Client: One tyrosine on my target, the ribosomal processing cysteine protease Prp from Eubacteriales, is modelled with both chains of an antibody Fv gathered around it.

The target sequence is: MIDIIFYTKNDKKYSFECSGHAGYSDYGNDIVCSAVSALVINCINSINELTDSKTKLDSDDENGGYLKFEVESALSSDVSILIESLYLGLNEIKKNYNNYIDLHIEEV

The starting Fv is: VH: QVKLQQSGAEFVKAGASVKLSCKTSGYEFLASITHWVKQSPGQGLEWIGEIAPLFGRTNYNQKFKGKATLTVDKSSSTAYMHLNSLTSEDSAVYYCTSFFLLIFSWGQGTTVTVSS VL: DIELTQSPLSLPVSLGDQASISCTSSQSLLLEIGLNALHWYLQKPGQSPKLLIYTASNRASGVPDRFSGSGSGTDFTLKISRVEAADLGIYFCSQSFKIPITFGGGTKLEIK

A model of the two together, with the target as the first chain:
């Protein structure tokens, strides 16, 4: 299962955190993992290449999947749209594959 | 089409270790799951394990736990397999295969020959 | 571990013949998402395996439509409607339903 948390401040998404954990591995998990990875990478790359925002990416590759992405600068409307687009895509995956992905929002 | 480039043939002595590599393109690497497969003459194909580069998740065939270690280097879009304590039974062709968009794409294979 | 049994082990044909290869799984390969995690490969001498059919019935890119896959659950079939010289080699099925991923023993398609 993939766990995803979006962090909000004043109801605006500025960060997200992804973790996968060891569990049952099957073809459905591989499909969802690949789809989520494509959306996450596209969001991160779009923010970094198409906007002037300062961002931070933390990951741990060794024992369990972990990635945290954060916008450190002021949250522009184009960055906010890109993060919301990621949330929208992940929510659609959750609707069709609810046993493979868990999606949360946390106000800080 | 995902293109996978594997490292060259290895000729090593029993008891040694070897590290095999499998390189792909940047985007496809991060969005794929890399699997490793052993092919021995007369023994067929055996799945060794998998690694998801972005999340770092690994799973191993129990037969290869302790023998094989899977890692990735995201910056070079390269997956690695380390084989330790080699014996003649480890002599085989080792494939990497990438799962991306429902498709398994295979590298050309790396031959490992272990001498006694 | 999920065992895959292929039949026949050797399949001699004449060019232009229809060929049929069976793969039977020790348990169902039908995922909750409605896909069968069963794949078909062709391996020619000195080459890596090449994907022909994924998820039981879908042809990989560049695979001619004389190749077709069918079946669900435990019983799967690969058919070649008109065998060409390029189709000769060893065919095997593979399941990715559950780790460890496993492979069938192979079917050698060869000229009579």
């Amino acid at each position: 299962m993939i766990d995803i948390i979006f962090y909000t401040k004043n109801d605006k998404k500025y960060s997200f955190e992804c973790s996968g954990h060891a569990g049952y591995s099957d073809y459905g998990n591989d499909i969802v993992c690949s789809a989520v990875s494509a959306l996450v990478i596209n969001c991160i790359n779009s923010i970094n290449e198409l906007t002037d925002s300062k961002t931070k990416l933390d990951s741990d590759d060794e024992n369990g999947g972990y990635l945290k992405f954060e916008v450190e600068s002021a949250l522009s409307s184009d960055v906010s749209i890109l993060i919301e687009s990621l949330y929208l895509g992940l929510n659609e995956i959750k609707k069709n594959y609810n046993n493979y992905i868990d999606l949360h929002i946390e106000e800080v | 089409q995902v293109k996978l480039q594997q490292s060259g043939a290895e000729f090593v002595k029993a008891g040694a270790s070897v590290k095999l590599s499998c390189k792909t393109s940047g985007y496809e690497f991060l969005a794929s799951i890399t699997h490793w497969v052993k092919q021995s003459p007369g023994q067929g194909l055996e799945w060794i394990g998998e690694i998801a580069p972005l999340f770092g998740r690994t799973n191993y065939n129990q037969k290869f736990k302790g023998k094989a270690t899977l890692t990735v280097d995201k910056s070079s879009s390269t997956a690695y397999m380390h084989l330790n304590s080699l014996t003649s039974e480890d002599s085989a062709v080792y494939y990497c295969t990438s799962f991306f968009l429902l498709i398994f794409s295979w590298g050309q294979g790396t031959t490992v020959t272990v001498s006694s | 571990d999920i065992e895959l049994t292929q039949s026949p082990l050797s399949l001699p044909v004449s060019l232009g013949d229809q060929a049929s290869i069976s793969c039977t799984s020790s348990q169902s390969l039908l995922l909750e998402i409605g896909l069968n995690a069963l794949h078909w490969y062709l391996q020619k001498p000195g080459q890596s395996p090449k994907l022909l059919i994924y998820t039981a019935s879908n042809r990989a890119s560049g695979v001619p439509d004389r190749f077709s896959g069918s079946g669900s659950g435990t019983d799967f079939t690969l058919k070649i409607s008109r065998v060409e010289a390029a189709d000769l080699g060893i065919y095997f099925c593979s399941q990715s339903f559950k780790i460890p991923i496993t492979f069938g023993g192979g079917t050698k398609l060869e000229i009579k």

Consultant: That is target Tyr27, numbering sequentially along each chain. Antibody residues carry a heavy or light label, and all others are the target's. The structures and every shift in binding are computed, with nothing measured. Each trial modifies the template, the best design so far.

Client: What happens with heavy Ala31 to Phe, heavy Leu54 to Ser and light His39 to Tyr?

Consultant: Heavy Ala31 lies against Ala38 and makes a backbone hydrogen bond to Ser34. Heavy Leu54 covers Ser37, Ile41 and Leu67, and light His39 meets Tyr27. The variant ranks far worse, with no reliable placement on the target. Crowding by the larger rings or loss of leucine's hydrophobic contact could be responsible.

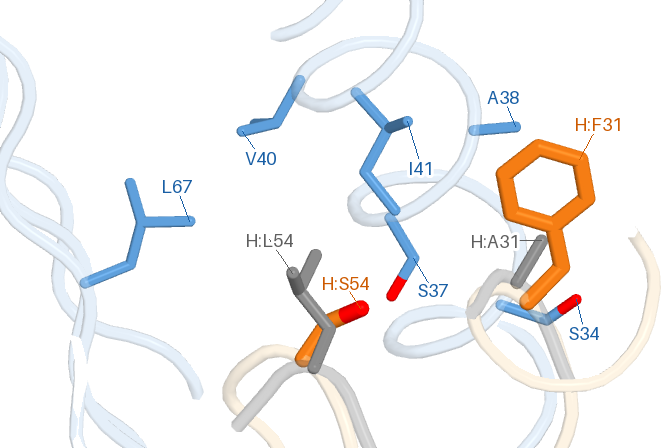
Heavy Leu54 to Ser and heavy Ala31 to Phe near Ser37, Ala38 and Ile41, with old side chains gray, new ones orange and target residues blue. Here and below, any dashes link polar atoms that lie close in one sampled model; only those that persist from model to model count as bonds in the text.

Client: And heavy Arg57 to Lys?

Consultant: This CDR-H2 arginine only grazes His21, Asn29, Asp30, Cys33 and Gly65. Predicted affinity is essentially unchanged, so the template stays. Lysine finds no lasting partner, suggesting arginine's light contacts contribute little.

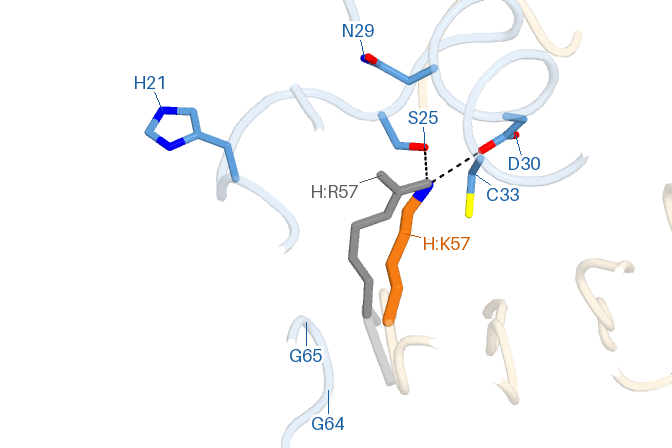
Heavy Arg57 to Lys near target His21, Asp30 and Cys33.

Client: What about heavy Arg57 to Ser with heavy Leu102 to Pro?

Consultant: Besides that loosely held arginine, this replaces a CDR-H3 leucine that touches Tyr27 and Ile31 and hydrogen-bonds to Tyr27 through its backbone. The pair scores above the template and is kept. Serine merely brushes Gly65, proline retains only the hydrogen bond, and heavy Leu101 takes up Ile31. Light Leu31 and light Ala37 leave Tyr27. Proline may stiffen the loop, but neither substitution can be credited alone.

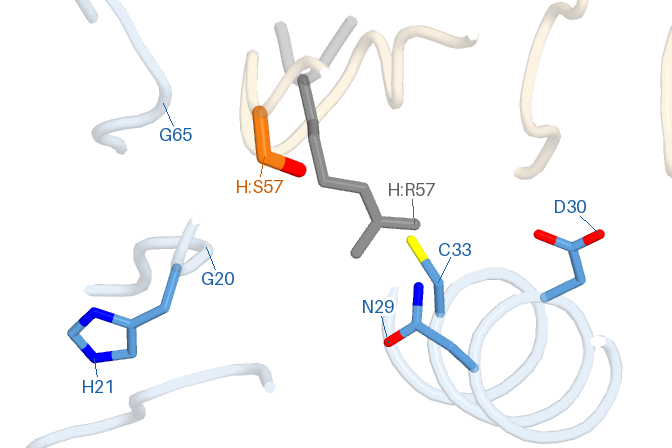
Heavy Arg57 to Ser near target His21, Asp30 and Gly65.

Client: How does heavy Phe104 to Asp fare?

Consultant: The phenylalanine, in CDR-H3, rests against Tyr27. Its replacement is predicted to stabilize the complex and enters the template. Aspartate has no consistent contact with the target, so the contacts don't explain the gain.

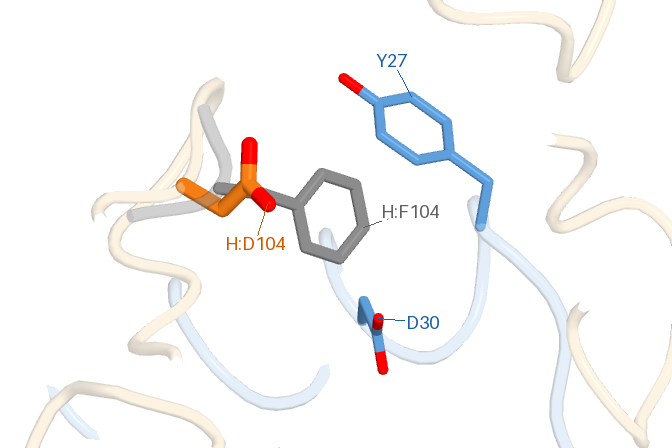
Heavy Phe104 to Asp with target Tyr27 and Asp30.

Client: Next door, heavy Ile103 to Pro?

Consultant: The isoleucine has no regular target partner. The variant ranks level with the template and is set aside. Proline also stays clear, while backbone hydrogen bonds from heavy Leu101 to Ser34 and heavy Pro102 to Tyr27 disappear, apparently at little net cost.

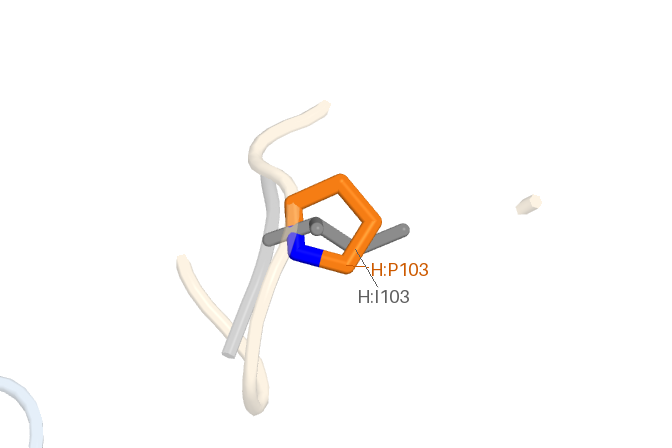
Heavy Ile103 to Pro, with no target residue close enough to draw.

Client: Take heavy Gly56 to Tyr, light Leu31 to Asn and light Ile33 to Tyr.

Consultant: Heavy Gly56 skims Gly64 and Gly65. In CDR-L1, light Leu31 touches Asp26 and light Ile33 touches Tyr97. This combination is predicted to bind worse. Heavy Tyr56 reaches Gly64 and light Tyr33 adds Tyr100, but light Asn31 disengages and heavy His35 loses its hydrogen bond to Asp30. The added rings may shift the fit at the expense of existing contacts.

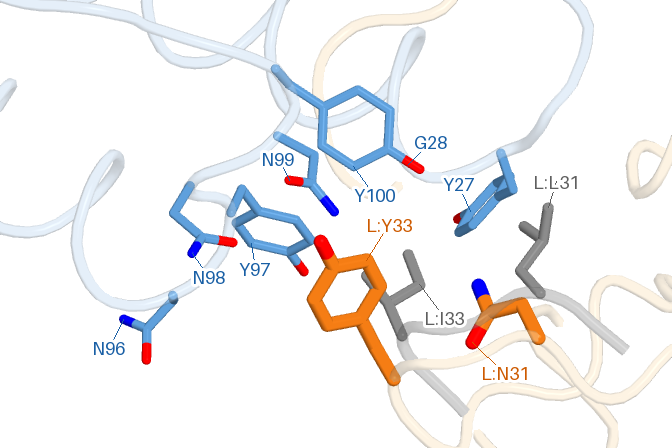
Light Ile33 to Tyr and light Leu31 to Asn near target Tyr27, Tyr97 and Tyr100.

Client: And heavy Gly56 to Val, light Leu35 to Ile and light Phe97 to Tyr?

Consultant: The glycine is as before, light Leu35 leans on Tyr27, and light Phe97 faintly touches Ser25 and Asp26. Predicted affinity increases, and all three carry forward. Heavy Val56 meets Asp61 and forms a backbone hydrogen bond with Gly65, while heavy Phe55 trades Cys33 for Ile2. The light substitutions keep the same contacts, so a better-seated CDR-H2 is a plausible, unproven cause.

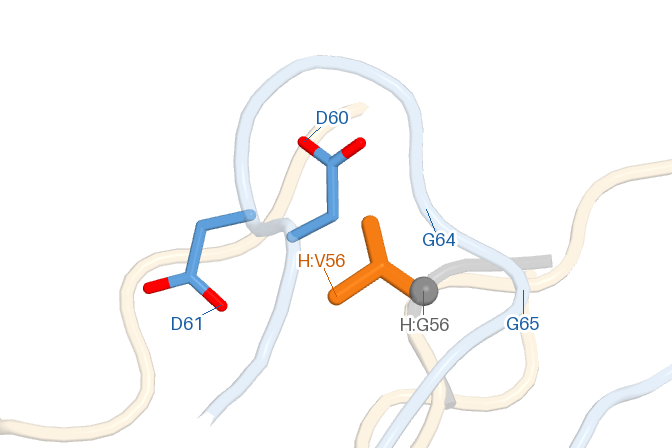
Heavy Gly56 to Val near target Asp61, Gly64 and Gly65.

Client: What of heavy Leu54 to Tyr with heavy Val56 to His?

Consultant: The leucine nestles among Ser37, Val40, Ile41 and Leu67, and the valine holds Asp61 and Gly65. The result scores below the template. Tyrosine keeps only Ile41 and Leu67, histidine loses the Gly65 bond, and heavy Phe55 leaves Ile2. Rings at these two positions probably fit less snugly than branched aliphatic groups.

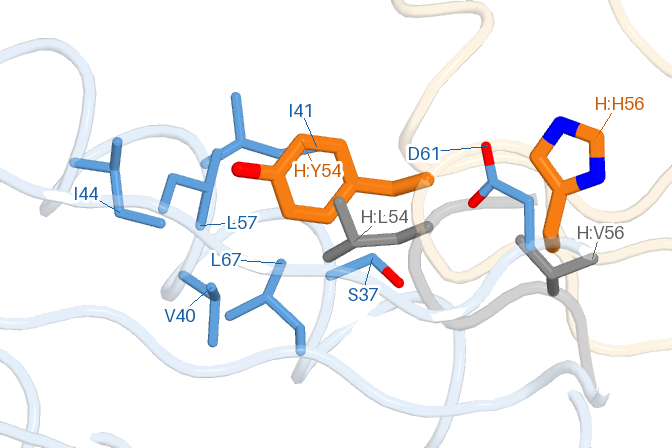
Heavy Leu54 to Tyr and heavy Val56 to His near target Ile41, Asp61 and Leu67.

Client: Suppose heavy Phe55 to Ile, heavy Phe100 to Gln and light Tyr54 to Val.

Consultant: Heavy Phe55 sits against Ile2, Cys18, Gly65 and Leu67, pairing its backbone with Gly65 and Tyr66. Heavy Phe100 just reaches Ser34, and framework light Tyr54 grazes Tyr27. Together the substitutions are predicted to destabilize the complex. Heavy Ile55 touches Ile2, Cys18 and Val36 but loses that pairing, although heavy Leu54 now bonds to Gly65. Glutamine remains marginal and valine settles against Tyr27. Isoleucine may fill this pocket less well than phenylalanine.

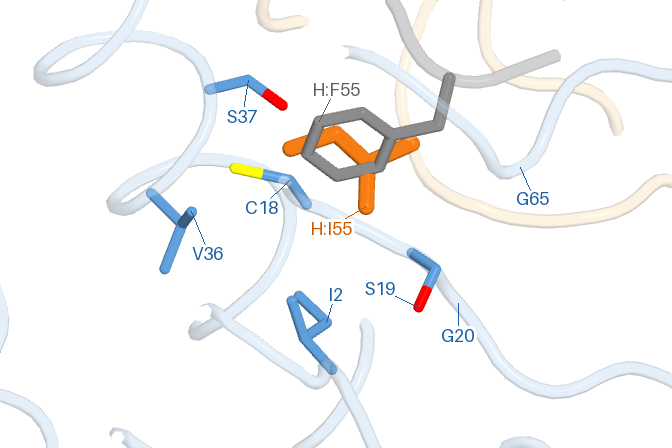
Heavy Phe55 to Ile near target Ile2, Cys18 and Val36.

Client: Light Tyr97 to Leu by itself?

Consultant: This CDR-L3 tyrosine is only loosely in touch with Ser25 and Asp26. The variant ranks worse. Leucine brushes just Asp26, light Ile99 loses its backbone hydrogen bond with Ser25, and heavy Leu101 moves from Ser34 to Ile31. The ring probably helps by supporting the loop's shape.

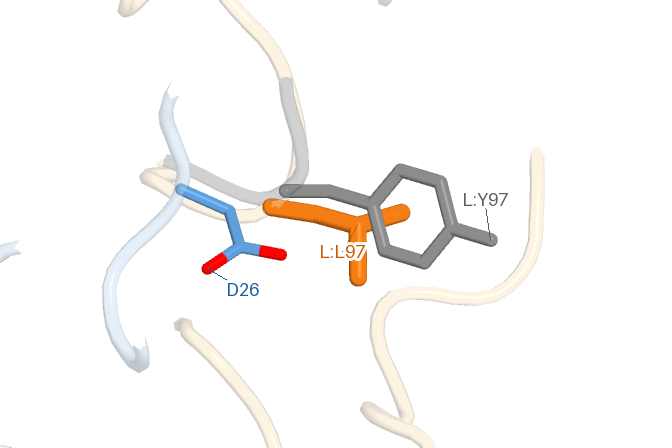
Light Tyr97 to Leu beside target Asp26.

Client: Consider heavy His35 to Lys, heavy Phe55 to His, light Ile35 to Phe and light Tyr97 to Lys.

Consultant: Heavy His35 hydrogen-bonds to Asp30, heavy Phe55 occupies its pocket, light Ile35 meets Tyr27, and light Tyr97 borders Ser25 and Asp26. Predicted affinity decreases. Heavy Lys35 forms a salt bridge with Asp30, light Phe35 keeps Tyr27 and light Lys97 stays peripheral. Heavy His55 hydrogen-bonds to Ser37 but leaves Ile2 and Leu67, and light Ile99 again loses its Ser25 bond. The new polar contacts seemingly fail to repay those losses.

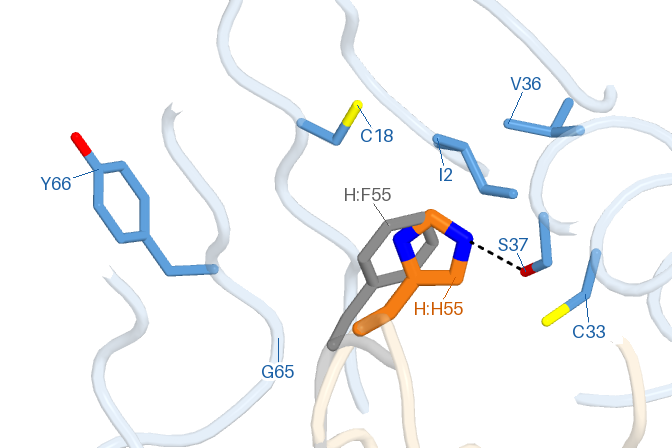
Heavy Phe55 to His near target Ile2, Cys18 and Ser37.

Client: How about heavy Pro102 to Gln, heavy Ile103 to Pro and light Lys98 to Arg?

Consultant: Heavy Pro102 bonds to Tyr27 through its backbone, heavy Ile103 is unengaged, and light Lys98 skirts Ser25 and Asp26. This set is predicted to bind better and becomes the template. Glutamine only brushes Tyr27, but heavy Pro103 now lies against it, and light Arg98 reaches Tyr24. Heavy Phe100 gains Ser34 and Ala38, as heavy Ala31 and heavy Phe99 give up contacts with Ser34. Since that proline alone was neutral, the gain likely depends on its companions.

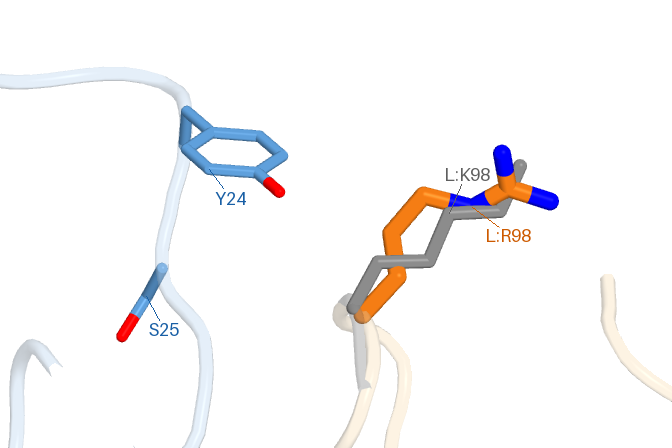
Light Lys98 to Arg beside target Tyr24 and Ser25.

Client: And heavy His35 to Ala with heavy Ser57 to Gln?

Consultant: The histidine bonds to Asp30, and the serine now touches Ala22. The score holds roughly steady, and neither is retained. Alanine loses Asp30, while glutamine adds a hydrogen bond to the Ala22 backbone. These effects may cancel, or both may be minor.

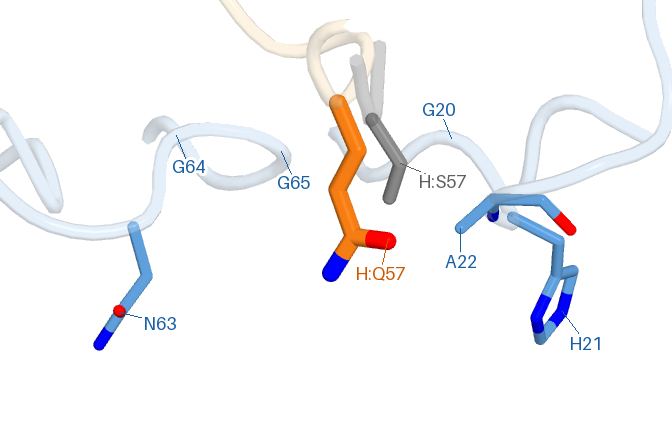
Heavy Ser57 to Gln near target Gly20, His21 and Ala22.

Client: What comes of heavy Pro53 to Tyr, heavy Phe100 to Tyr and light Ser96 to Ile?

Consultant: Heavy Pro53 grazes Gly64, heavy Phe100 covers Ser34 and Ala38, and light Ser96 both touches Tyr27 and shares a backbone hydrogen bond with it. The variant scores far below the template, and its binding geometry is too uncertain to read. Every substitution adds bulk, so crowding is plausible, though I can't locate it.

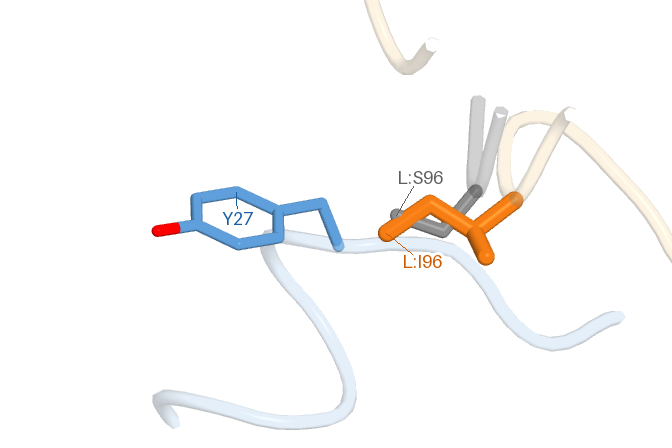
Light Ser96 to Ile beside target Tyr27.

Client: Now heavy Ile33 to Ala, heavy His35 to Leu and heavy Phe55 to Tyr?

Consultant: Heavy Ile33 lies over Asp30 and Cys33, and heavy His35 bonds to Asp30. Heavy Phe55 now contacts Ile2, Cys18, Ser19, Val36 and Tyr66, its backbone paired with Gly20. The combination ranks far worse. Tyrosine keeps those contacts and adds hydrogen bonds to Cys33, Ser37 and Gly65. However, both CDR-H1 replacements lose the target, heavy Ala31 leaves Ser37 and Ala38, and heavy Leu54 leaves Ser37. A weakened hold on this helix is the likely cost, though the buried hydroxyl could contribute.

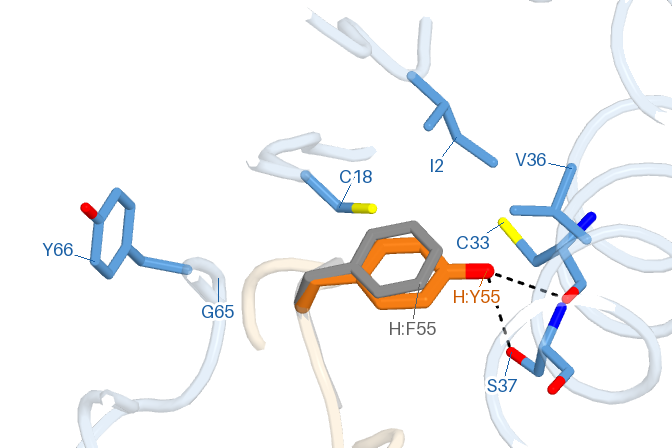
Heavy Phe55 to Tyr near target Cys18, Cys33 and Ser37.

Client: And heavy Glu28 to Leu, light Leu31 to Met, light Glu32 to Asp and light Ser96 to Ala?

Consultant: Heavy Glu28 has no stable target contact. Light Leu31 touches Asp26, light Glu32 hydrogen-bonds to Asn99, and light Ser96 holds Tyr27. Predicted affinity increases, giving a new template. Heavy Leu28 stays unengaged, methionine spans Ser25 and Tyr27, aspartate bonds to Asn99 and Tyr100, and alanine preserves serine's contacts. Light Ala37 regains Tyr27, and light Tyr97 bonds to Ser25 as heavy Glu50 and light Ile99 let go. Closer enclosure of Tyr27 may explain the gain.

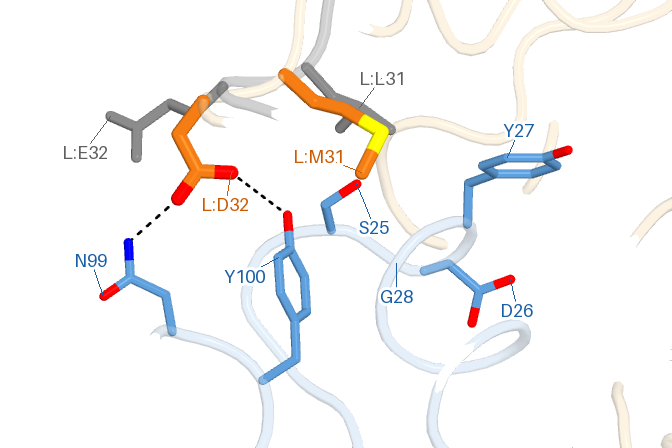
Light Leu31 to Met and light Glu32 to Asp near target Tyr27, Asn99 and Tyr100.

Client: Which design is best overall?

Consultant: That one, which ranks far better than the start and has a confidently predicted interface. Its sequence is: VH: QVKLQQSGAEFVKAGASVKLSCKTSGYLFLASITHWVKQSPGQGLEWIGEIAPLFVSTNYNQKFKGKATLTVDKSSSTAYMHLNSLTSEDSAVYYCTSFFLQPDSWGQGTTVTVSS VL: DIELTQSPLSLPVSLGDQASISCTSSQSLLMDIGINALHWYLQKPGQSPKLLIYTASNRASGVPDRFSGSGSGTDFTLKISRVEAADLGIYFCSQAYRIPITFGGGTKLEIK

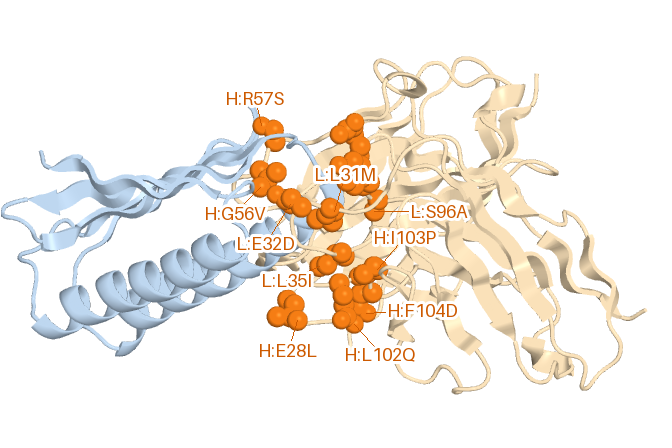
The final complex, with the target pale blue, the Fv pale orange and side chains that differ from the start as orange spheres.

Client: So what does this target want?

Consultant: The predictions favor enclosing Tyr27 with mostly nonpolar side chains, including heavy Phe99, heavy Pro103, light Met31 and light Ile35, with a small residue at light 96 bonding through its backbone. They favor an aromatic at light 97 and a short acid at light 32, facing Asn99 and Tyr100.

Along the helix from Asp30 to Ile41, they favor compact heavy Ala31 and hydrophobic heavy Ile33, Leu54, Phe100 and Leu101. Heavy Phe55 fills the pocket by Ile2, Cys18 and Val36, followed by compact heavy Val56 and heavy Ser57, with backbone pairing to Gly20. Framework heavy Lys74 supplies a salt bridge to Asp61.

They disfavor phenylalanine at heavy 104 relative to aspartate, and leucine at light 97. More tentatively, since these substitutions came in groups, they argue against extra bulk at heavy 31, 53 and 56 or light 96, shrinking heavy Ile33, and replacing heavy Leu54 or Phe55, even where doing so adds a hydrogen bond.